# Shaping a minibinder for a stress-response A/B barrel protein

The target was Stress-response A/B barrel domain-containing protein.

Target sequence: MKKLLLFTLILLSTYTVNAQQEKHKPVLRHVVMFGWKEGTDAAYINKVVTALSDLKHKIPTIKSFEWGTNNSPENLNNGLTHCFILTFSSESDRDAYLIHPDHKAFVALLNPAPEKVTVFDYWANK

Starting minibinder: SYEEFAEEMKKVVKGMSKDDLKTAIKILFKEVGMEAKPEDFRGMNYDSLGGAVISIYASMTEEQREKAAQKIEKALQ

Backbone model:
């Protein structure tokens, strides 16, 4: 049993893993919005955006990634300026993302932290 | 593809206890130069822990995977 476990893990250690999108299953959206303290360095903000965007290439459970900045004219964004939407196939895939070492490294990059953080997760209605 | 890799890894993970999965995750973190903290496991059920093992292992280099696999096997003896 345990020797079979090691053998299987070693065989899988040489497996080439490529990211692949699946379009036919229900999806979970992980929506993150940031607002920044006035005067926050634009270069720092861009570094955060780039680092979060790069996770798509590091964490295989991320099925898709998009982001943008608020352009709504209604002034109802409550100081939130940046929105990021990550797509997962399941709650367990989202949870695996949250604990992933590369996600943890990204969180450590948030120094100073965004002034405002809003997170909203939902199953996409179909 | 990741899906094929994940499917094979689920067979391995299914034979591991929740405590075994946490031990594996701690080893995987150390292999990439990080430390898993107790709060990192908060709210994680069996499926989430299994998914974490699979996704972290998949994101590693071949060399990291080999080293981690040997350490995990040793720890779970």
């Amino acid at each position: 049993m345990k020797k079979l476990l090691l053998f299987t893990l070693i065989l899988l250690s040489t497996y080439t893993v490529n990211a692949q999108q699946e379009k036919h299953k229900p999806v979970l959206r992980h929506v993150v919005m940031f607002g920044w303290k006035e005067g926050t360095d634009a270069a720092y903000i861009n570094k955060v955006v780039t680092a979060l965007s790069d996770l798509k290439h590091k964490i295989p459970t991320i099925k898709s990634f998009e982001w943008g900045t608020n352009n709504s004219p209604e002034n109802l964004n409550n100081g939130l300026t940046h929105c990021f939407i990550l797509t997962f196939s399941s709650e367990s895939d989202r949870d695996a993302y949250l604990i992933h070492p590369d996600h943890k490294a990204f969180v450590a990059l948030l120094n100073p932290a965004p002034e405002k953080v809003t997170v909203f997760d939902y199953w996409a209605n179909k | 593809s990741y899906e094929e890799f994940a499917e094979e890894m689920k067979k391995v993970v299914k034979g591991m206890s929740k405590d075994d999965l946490k031990t594996a995750i701690k080893i995987l973190f150390k292999e990439v130069g990080m430390e898993a903290k107790p709060e990192d496991f908060r709210g994680m059920n069996y499926d989430s822990l299994g998914g974490a093992v699979i996704s972290i292992y998949a994101s590693m280099t071949e060399e990291q995977r080999e080293k981690a696999a040997q350490k995990i096997e040793k720890a779970l003896q």

Every structure and binding outcome described here was predicted by computer, and none was measured.

## Helix 3 and its surroundings

Introducing S55L in the first round gave an improvement in predicted binding. On the binder's helix 3, Ser55 had touched only the target's Pro60. Leucine kept that contact and also reached Ile59, Thr61, Ala96 and His100. The larger, nonpolar side chain probably filled a hollow that serine had left open. This variant became the working design.

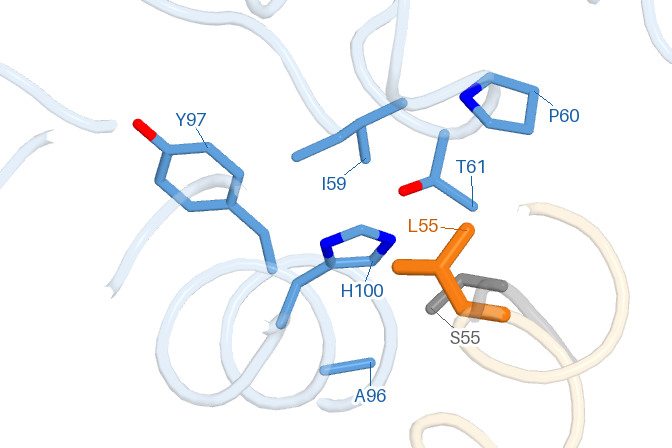
S55L with target residues Ile59, Pro60, Thr61, Ala96, Tyr97 and His100, showing the old side chain in gray, the new one in orange and the target's residues in blue. Only one of the repeated predictions is pictured each time, with dashes for its possible hydrogen bonds; the text goes by what most predictions agree on, which may be fewer bonds.

With Y57I, also on helix 3, the binder was predicted to hold the target less avidly. Tyr57 had rested against the target's Leu9, whereas isoleucine found no lasting partner, and binder Asp40 lost its packing against target Lys104. Isoleucine branches close to the backbone, which may have suited this helical position poorly. The substitution was dropped.

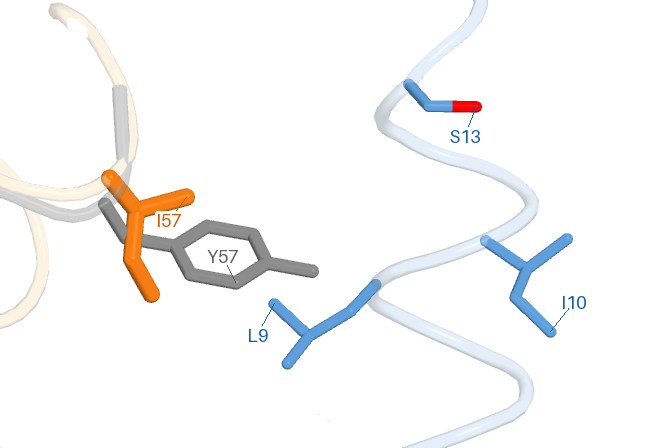
Y57I beside target residues Leu9, Ile10 and Ser13.

The modelled grip of the E3H+Y57I+E73D variant loosened sharply. His3 gave up the salt bridge from Glu3 to target Lys63, and Ile57 again missed target Leu9. Asp73 traded contact with target Leu6 for packing against Leu4 and a hydrogen bond to its backbone. The missing charge pair may have added to the cost of Y57I, but its effect could not be separated from that of E73D. None of these changes was kept.

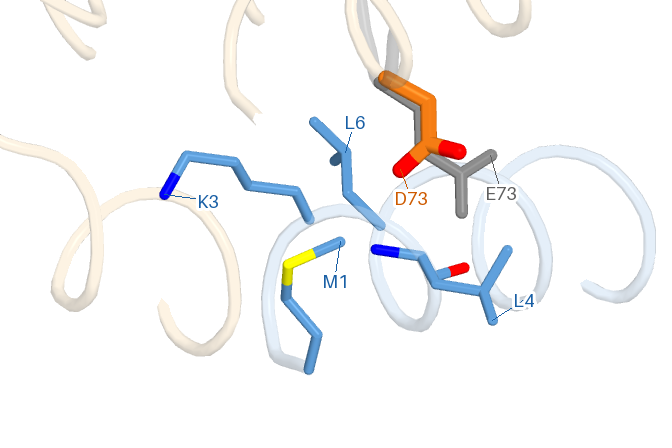
E73D with target residues Met1, Lys3, Leu4 and Leu6.

In this binder, M44N greatly reduced predicted binding and was discarded. Met44, in the loop before helix 3, had lain against target Ile99. With asparagine there, the binder could not be placed reliably on the target, so its new contacts were unknown. A short, polar amide was probably a poor replacement for methionine against so greasy a neighbor.

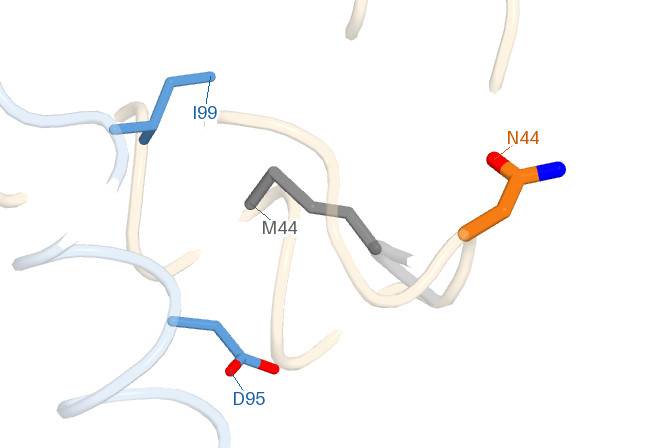
M44N near target Asp95 and Ile99, with the variant superimposed on the earlier design's pose.

Introducing Y57M brought no real shift in computed binding, and the working design kept its tyrosine. Like isoleucine, methionine lost target Leu9 and made no steady contact in its place. Losing Leu9 was therefore unlikely to explain the Y57I result alone. Methionine's greater ease in a helix was one plausible difference.

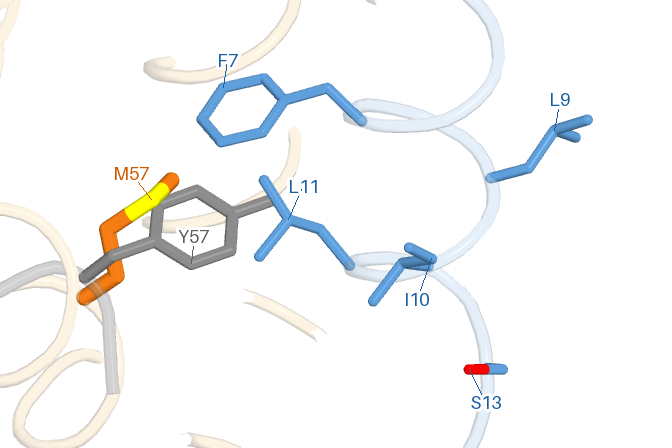
Y57M with target residues Phe7, Leu9, Ile10, Leu11 and Ser13.

With S48N, the binder was expected to bind far less avidly. Ser48 on helix 3 had nestled against target Asp95 and formed a hydrogen bond with it, while the variant yielded no trustworthy arrangement of the complex. Asparagine can also form hydrogen bonds, so the result suggested that serine's small size or exact reach mattered. Serine stayed.

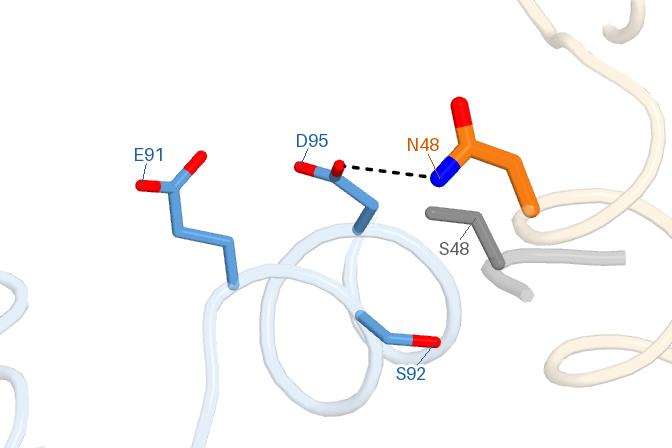
S48N near target residues Glu91, Ser92 and Asp95.

## The outer helices and the face of helix 3

The predicted grip of the F5L+E73W+Q77K variant loosened, and it was set aside. Leu5 on helix 1 preserved phenylalanine's contacts with target Leu12 and Tyr15. Trp73 on helix 4 kept target Leu6 and added Lys3, while Lys77 grazed target Lys2 where glutamine had had no stable partner. These contacts did not explain the decline or single out a substitution.

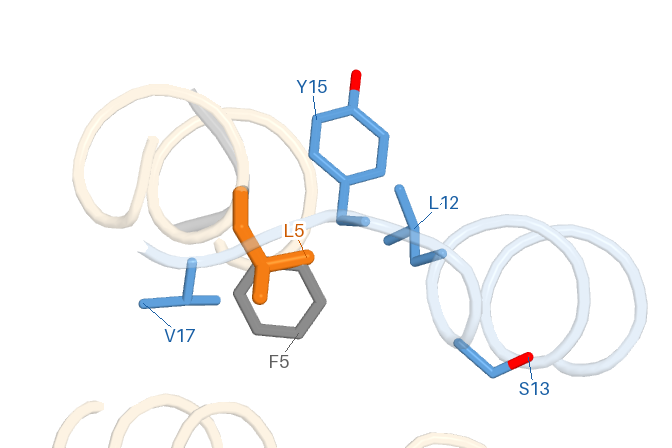
F5L with target residues Leu12, Ser13, Tyr15 and Val17.

I56M did not appreciably alter this binder's modelled binding. From helix 3, both side chains leaned on target Pro101, which apparently accepted either nonpolar shape. The working design retained Ile56.

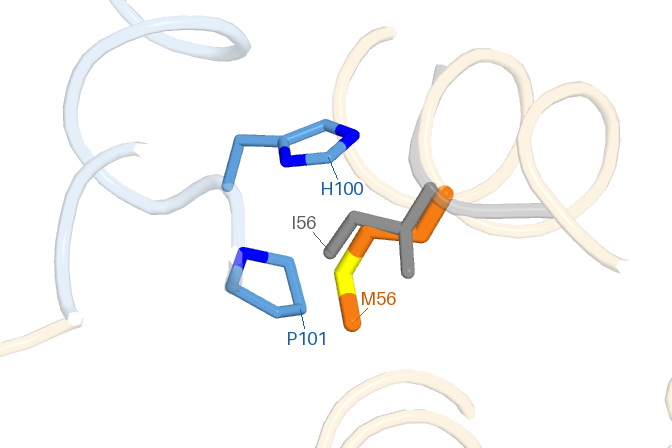
I56M beside target His100 and Pro101.

Introducing G51A produced a large improvement in predicted binding. Gly51 had only brushed target Ala96, whereas alanine's methyl group settled against target Ser92. Alanine also favors a helix much more than flexible glycine does, so it may have both filled a small gap and steadied helix 3. G51A joined S55L in the working design, even though Leu55 lost touch with target Thr61.

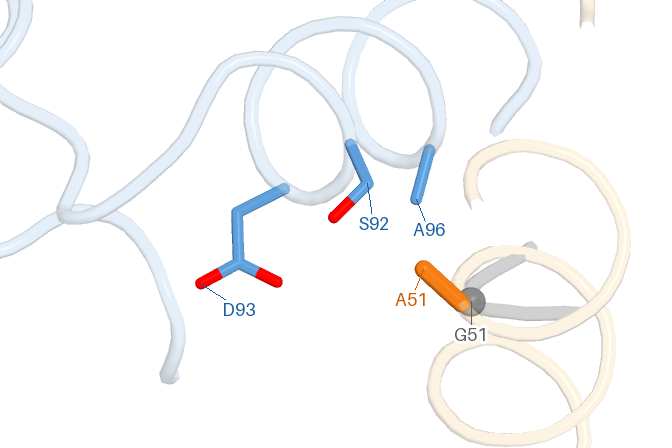
G51A with target residues Ser92, Asp93 and Ala96.

With E66V, the computed binding became less avid. Glu66 on helix 4 had lain against target Leu11, but the shorter valine only skimmed Ser13. A contact gained between binder Tyr2 and target Val17 evidently did not compensate. Valine's shorter reach or weaker liking for helices may have been responsible, and glutamate was kept.

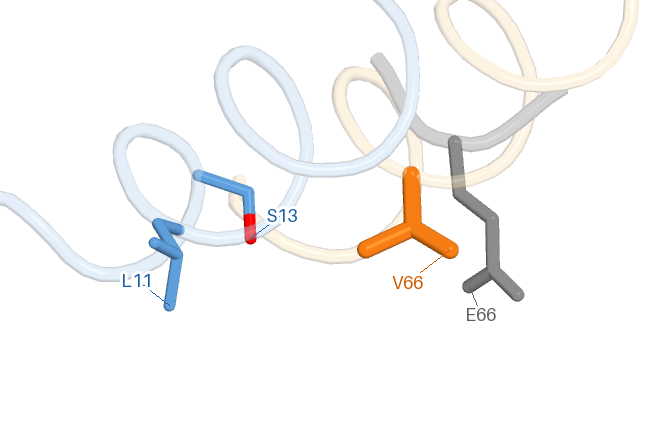
E66V near target Leu11 and Ser13.

## Helix 2 and the target's Ile99 and Pro101

The modelled grip of the K26R+F29L+Q70A variant tightened, and all three substitutions entered the working design. Binder positions 26 and 70 had no persistent target contact before or after. On helix 2, Leu29 kept phenylalanine's contacts with target Ile99 and Pro101 but let go of Lys104.

Elsewhere, binder Met34 reached target Ala105, binder Glu35 made a backbone hydrogen bond to target Lys104, and binder Ser48 met target Ser92. The target's His100 lost its contact with Ile56 and its hydrogen bond with Ser59. The smaller leucine may have let the neighboring loop settle closer, although no variant isolated its contribution.

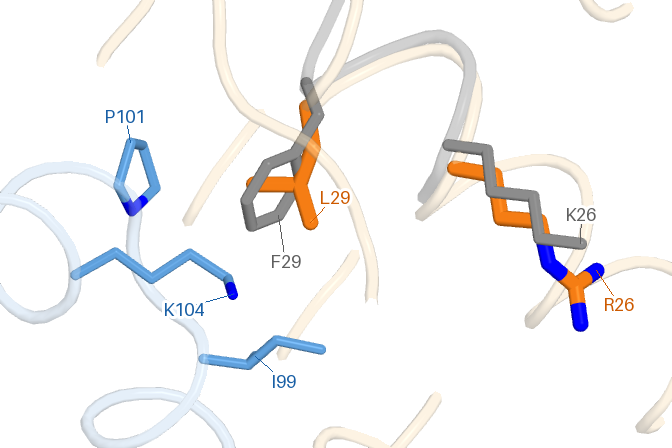
F29L and K26R with target residues Ile99, Pro101 and Lys104.

In this binder, L29A reduced predicted binding. Alanine lost target Ile99 and scarcely reached Pro101. The recent Met34 and Glu35 contacts disappeared too, although binder Ile56 and Ser59 regained target His100. Position 29 seemed to need more nonpolar bulk than a methyl group offered, so leucine stayed.

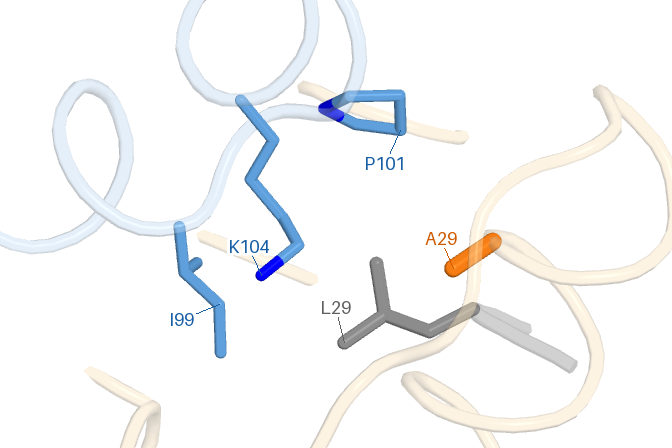
L29A with target residues Ile99, Pro101 and Lys104.

Introducing I25G led to a steep decline in computed binding, and it was not adopted. Ile25 had made only glancing contact with target Ile99, and glycine made no steady contact. The binder shifted on the target: Leu29 lost Ile99, Met34 lost Ala105 and Glu35 lost its bond to Lys104, while Leu55 regained Thr61. Such widespread changes suggested that Ile25 supported helix 2 and helped position other side chains.

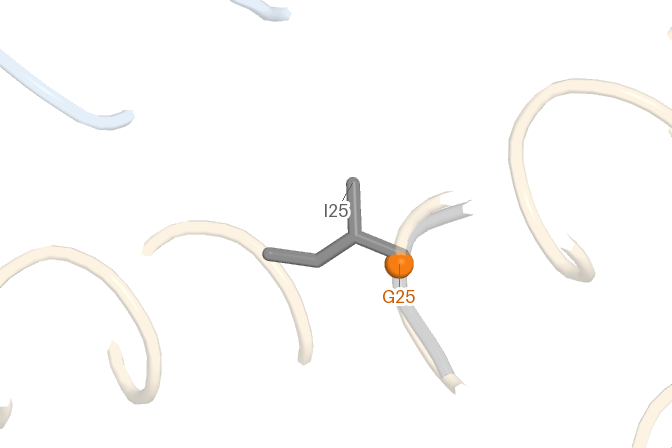
I25G, with the old binder superimposed on the new pose.

## Charged and polar positions around the interface

With R65K, the binder was predicted to bind much as before. Arginine on helix 4 had lightly touched target Ser13, lysine did the same to Leu11, and binder Glu4 picked up target Val17. Exchanging positive side chains at such a marginal contact seemed to matter little, and Arg65 remained.

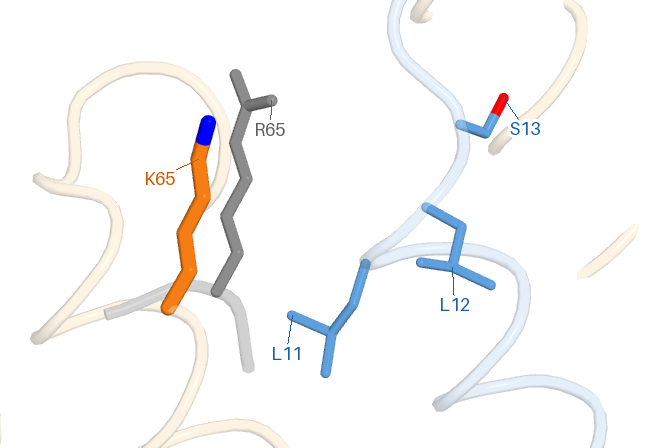
R65K near target residues Leu11, Leu12 and Ser13.

The expected grip of the S1A+F5R+D40E variant neither tightened nor loosened, so the working design stood. Ala1 and Arg5 shed faint contacts with target Val17, Asn18 and Tyr15. In the loop, Glu40 lost target Ile99 but preserved the salt bridge to Lys104. The binder also moved, with Tyr2 leaving target Thr61, Leu29 leaving Ile99, Leu55 leaving Pro60 and Ile56 gaining His100. The conserved charge pair may have helped, but the contacts did not show why these losses were tolerated.

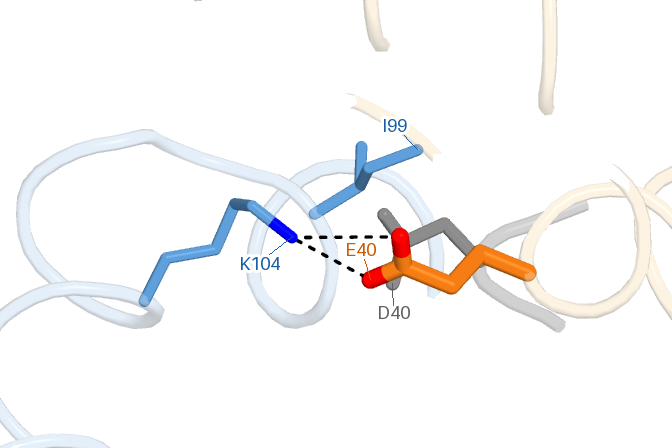
D40E beside target Ile99 and Lys104.

F5L+D47S+S48D greatly reduced this binder's predicted binding and was rejected. Beforehand, Phe5 had brushed target Tyr15, Asp47 had grazed Ser92, and Ser48 had sat against Ser92 and Asp95, hydrogen bonding to the latter. Afterward, no dependable placement of the binder emerged. Asp48 would have put a negative charge beside target Asp95, making repulsion or crowding a plausible cause. That reading agreed with S48N, though the other substitutions may have contributed.

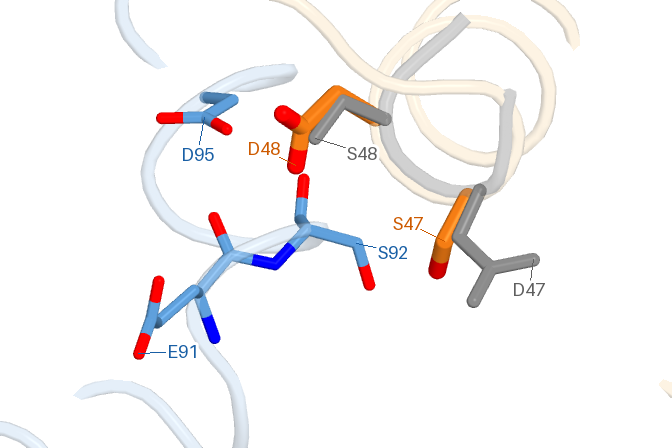
S48D and D47S near target Glu91, Ser92 and Asp95, with the variant superimposed on the earlier design's pose.

Introducing S1T+L55R+E73K gave a decline in modelled binding. Thr1 faintly touched target Tyr15 instead of Val17 and Asn18, and Lys73 just reached Leu4, where Glu73 had by then no steady partner. Arg55 kept target Ala96, gained Thr61 and formed a salt bridge with Asp93, but lost Ile59, Pro60 and His100. Binder Ser48 also lost target Ser92. The new charge pair probably could not replace leucine's nonpolar fit, although this round did not isolate L55R. The variant was not carried forward.

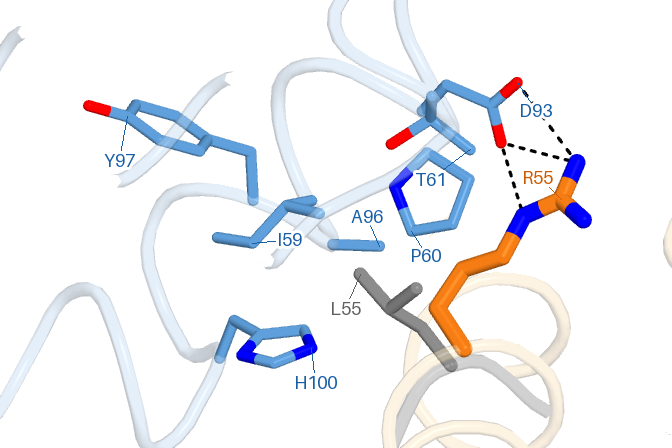
L55R with target residues Ile59, Pro60, Thr61, Asp93, Ala96, Tyr97 and His100.

## The interface as a whole

The best design overall carried K26R+F29L+G51A+S55L+Q70A. It was predicted to bind far better than the starting design, and its interface was modelled with confidence.

Final sequence: SYEEFAEEMKKVVKGMSKDDLKTAIRILLKEVGMEAKPEDFRGMNYDSLGAAVILIYASMTEEQREKAAAKIEKALQ

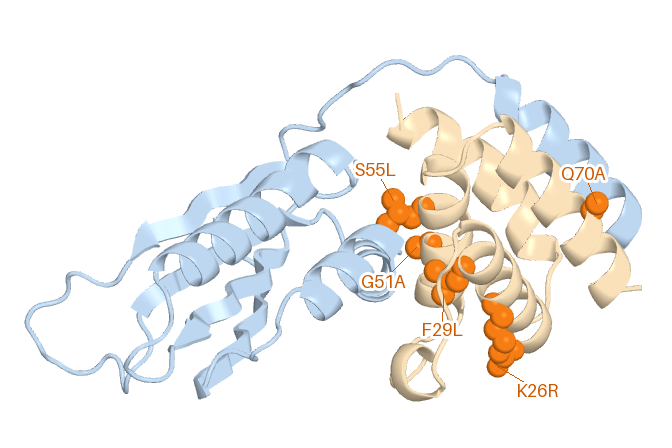
The whole final complex, with the target in pale blue, the binder in pale orange and the side chains that differ from the start as orange spheres.

The predictions favored a binder that covered the target from Ser92 to Ala105, along with nearby Ile59 and Pro60. On binder helix 3, that meant a small hydrogen-bonding serine at 48 for target Asp95, alanines at 51 and 52 against Ser92 and Ala96, and leucine at 55 among Ile59, Pro60, Ala96 and His100. Either isoleucine or methionine served at 56.

Around target Ile99 and Pro101, the models favored substantial nonpolar side chains such as binder Leu29 and Met44, apparently supported by Ile25. An acidic residue at binder position 40 paired with target Lys104, while positions 57 and 65 allowed some substitutions.

The predictions argued against a larger or negatively charged residue at binder position 48, a short polar one at 44, and stripping away bulk at 25 or 29. They also disfavored glycine at 51, isoleucine at 57, valine at 66 and, less certainly, trading the nonpolar packing at 55 for a salt bridge.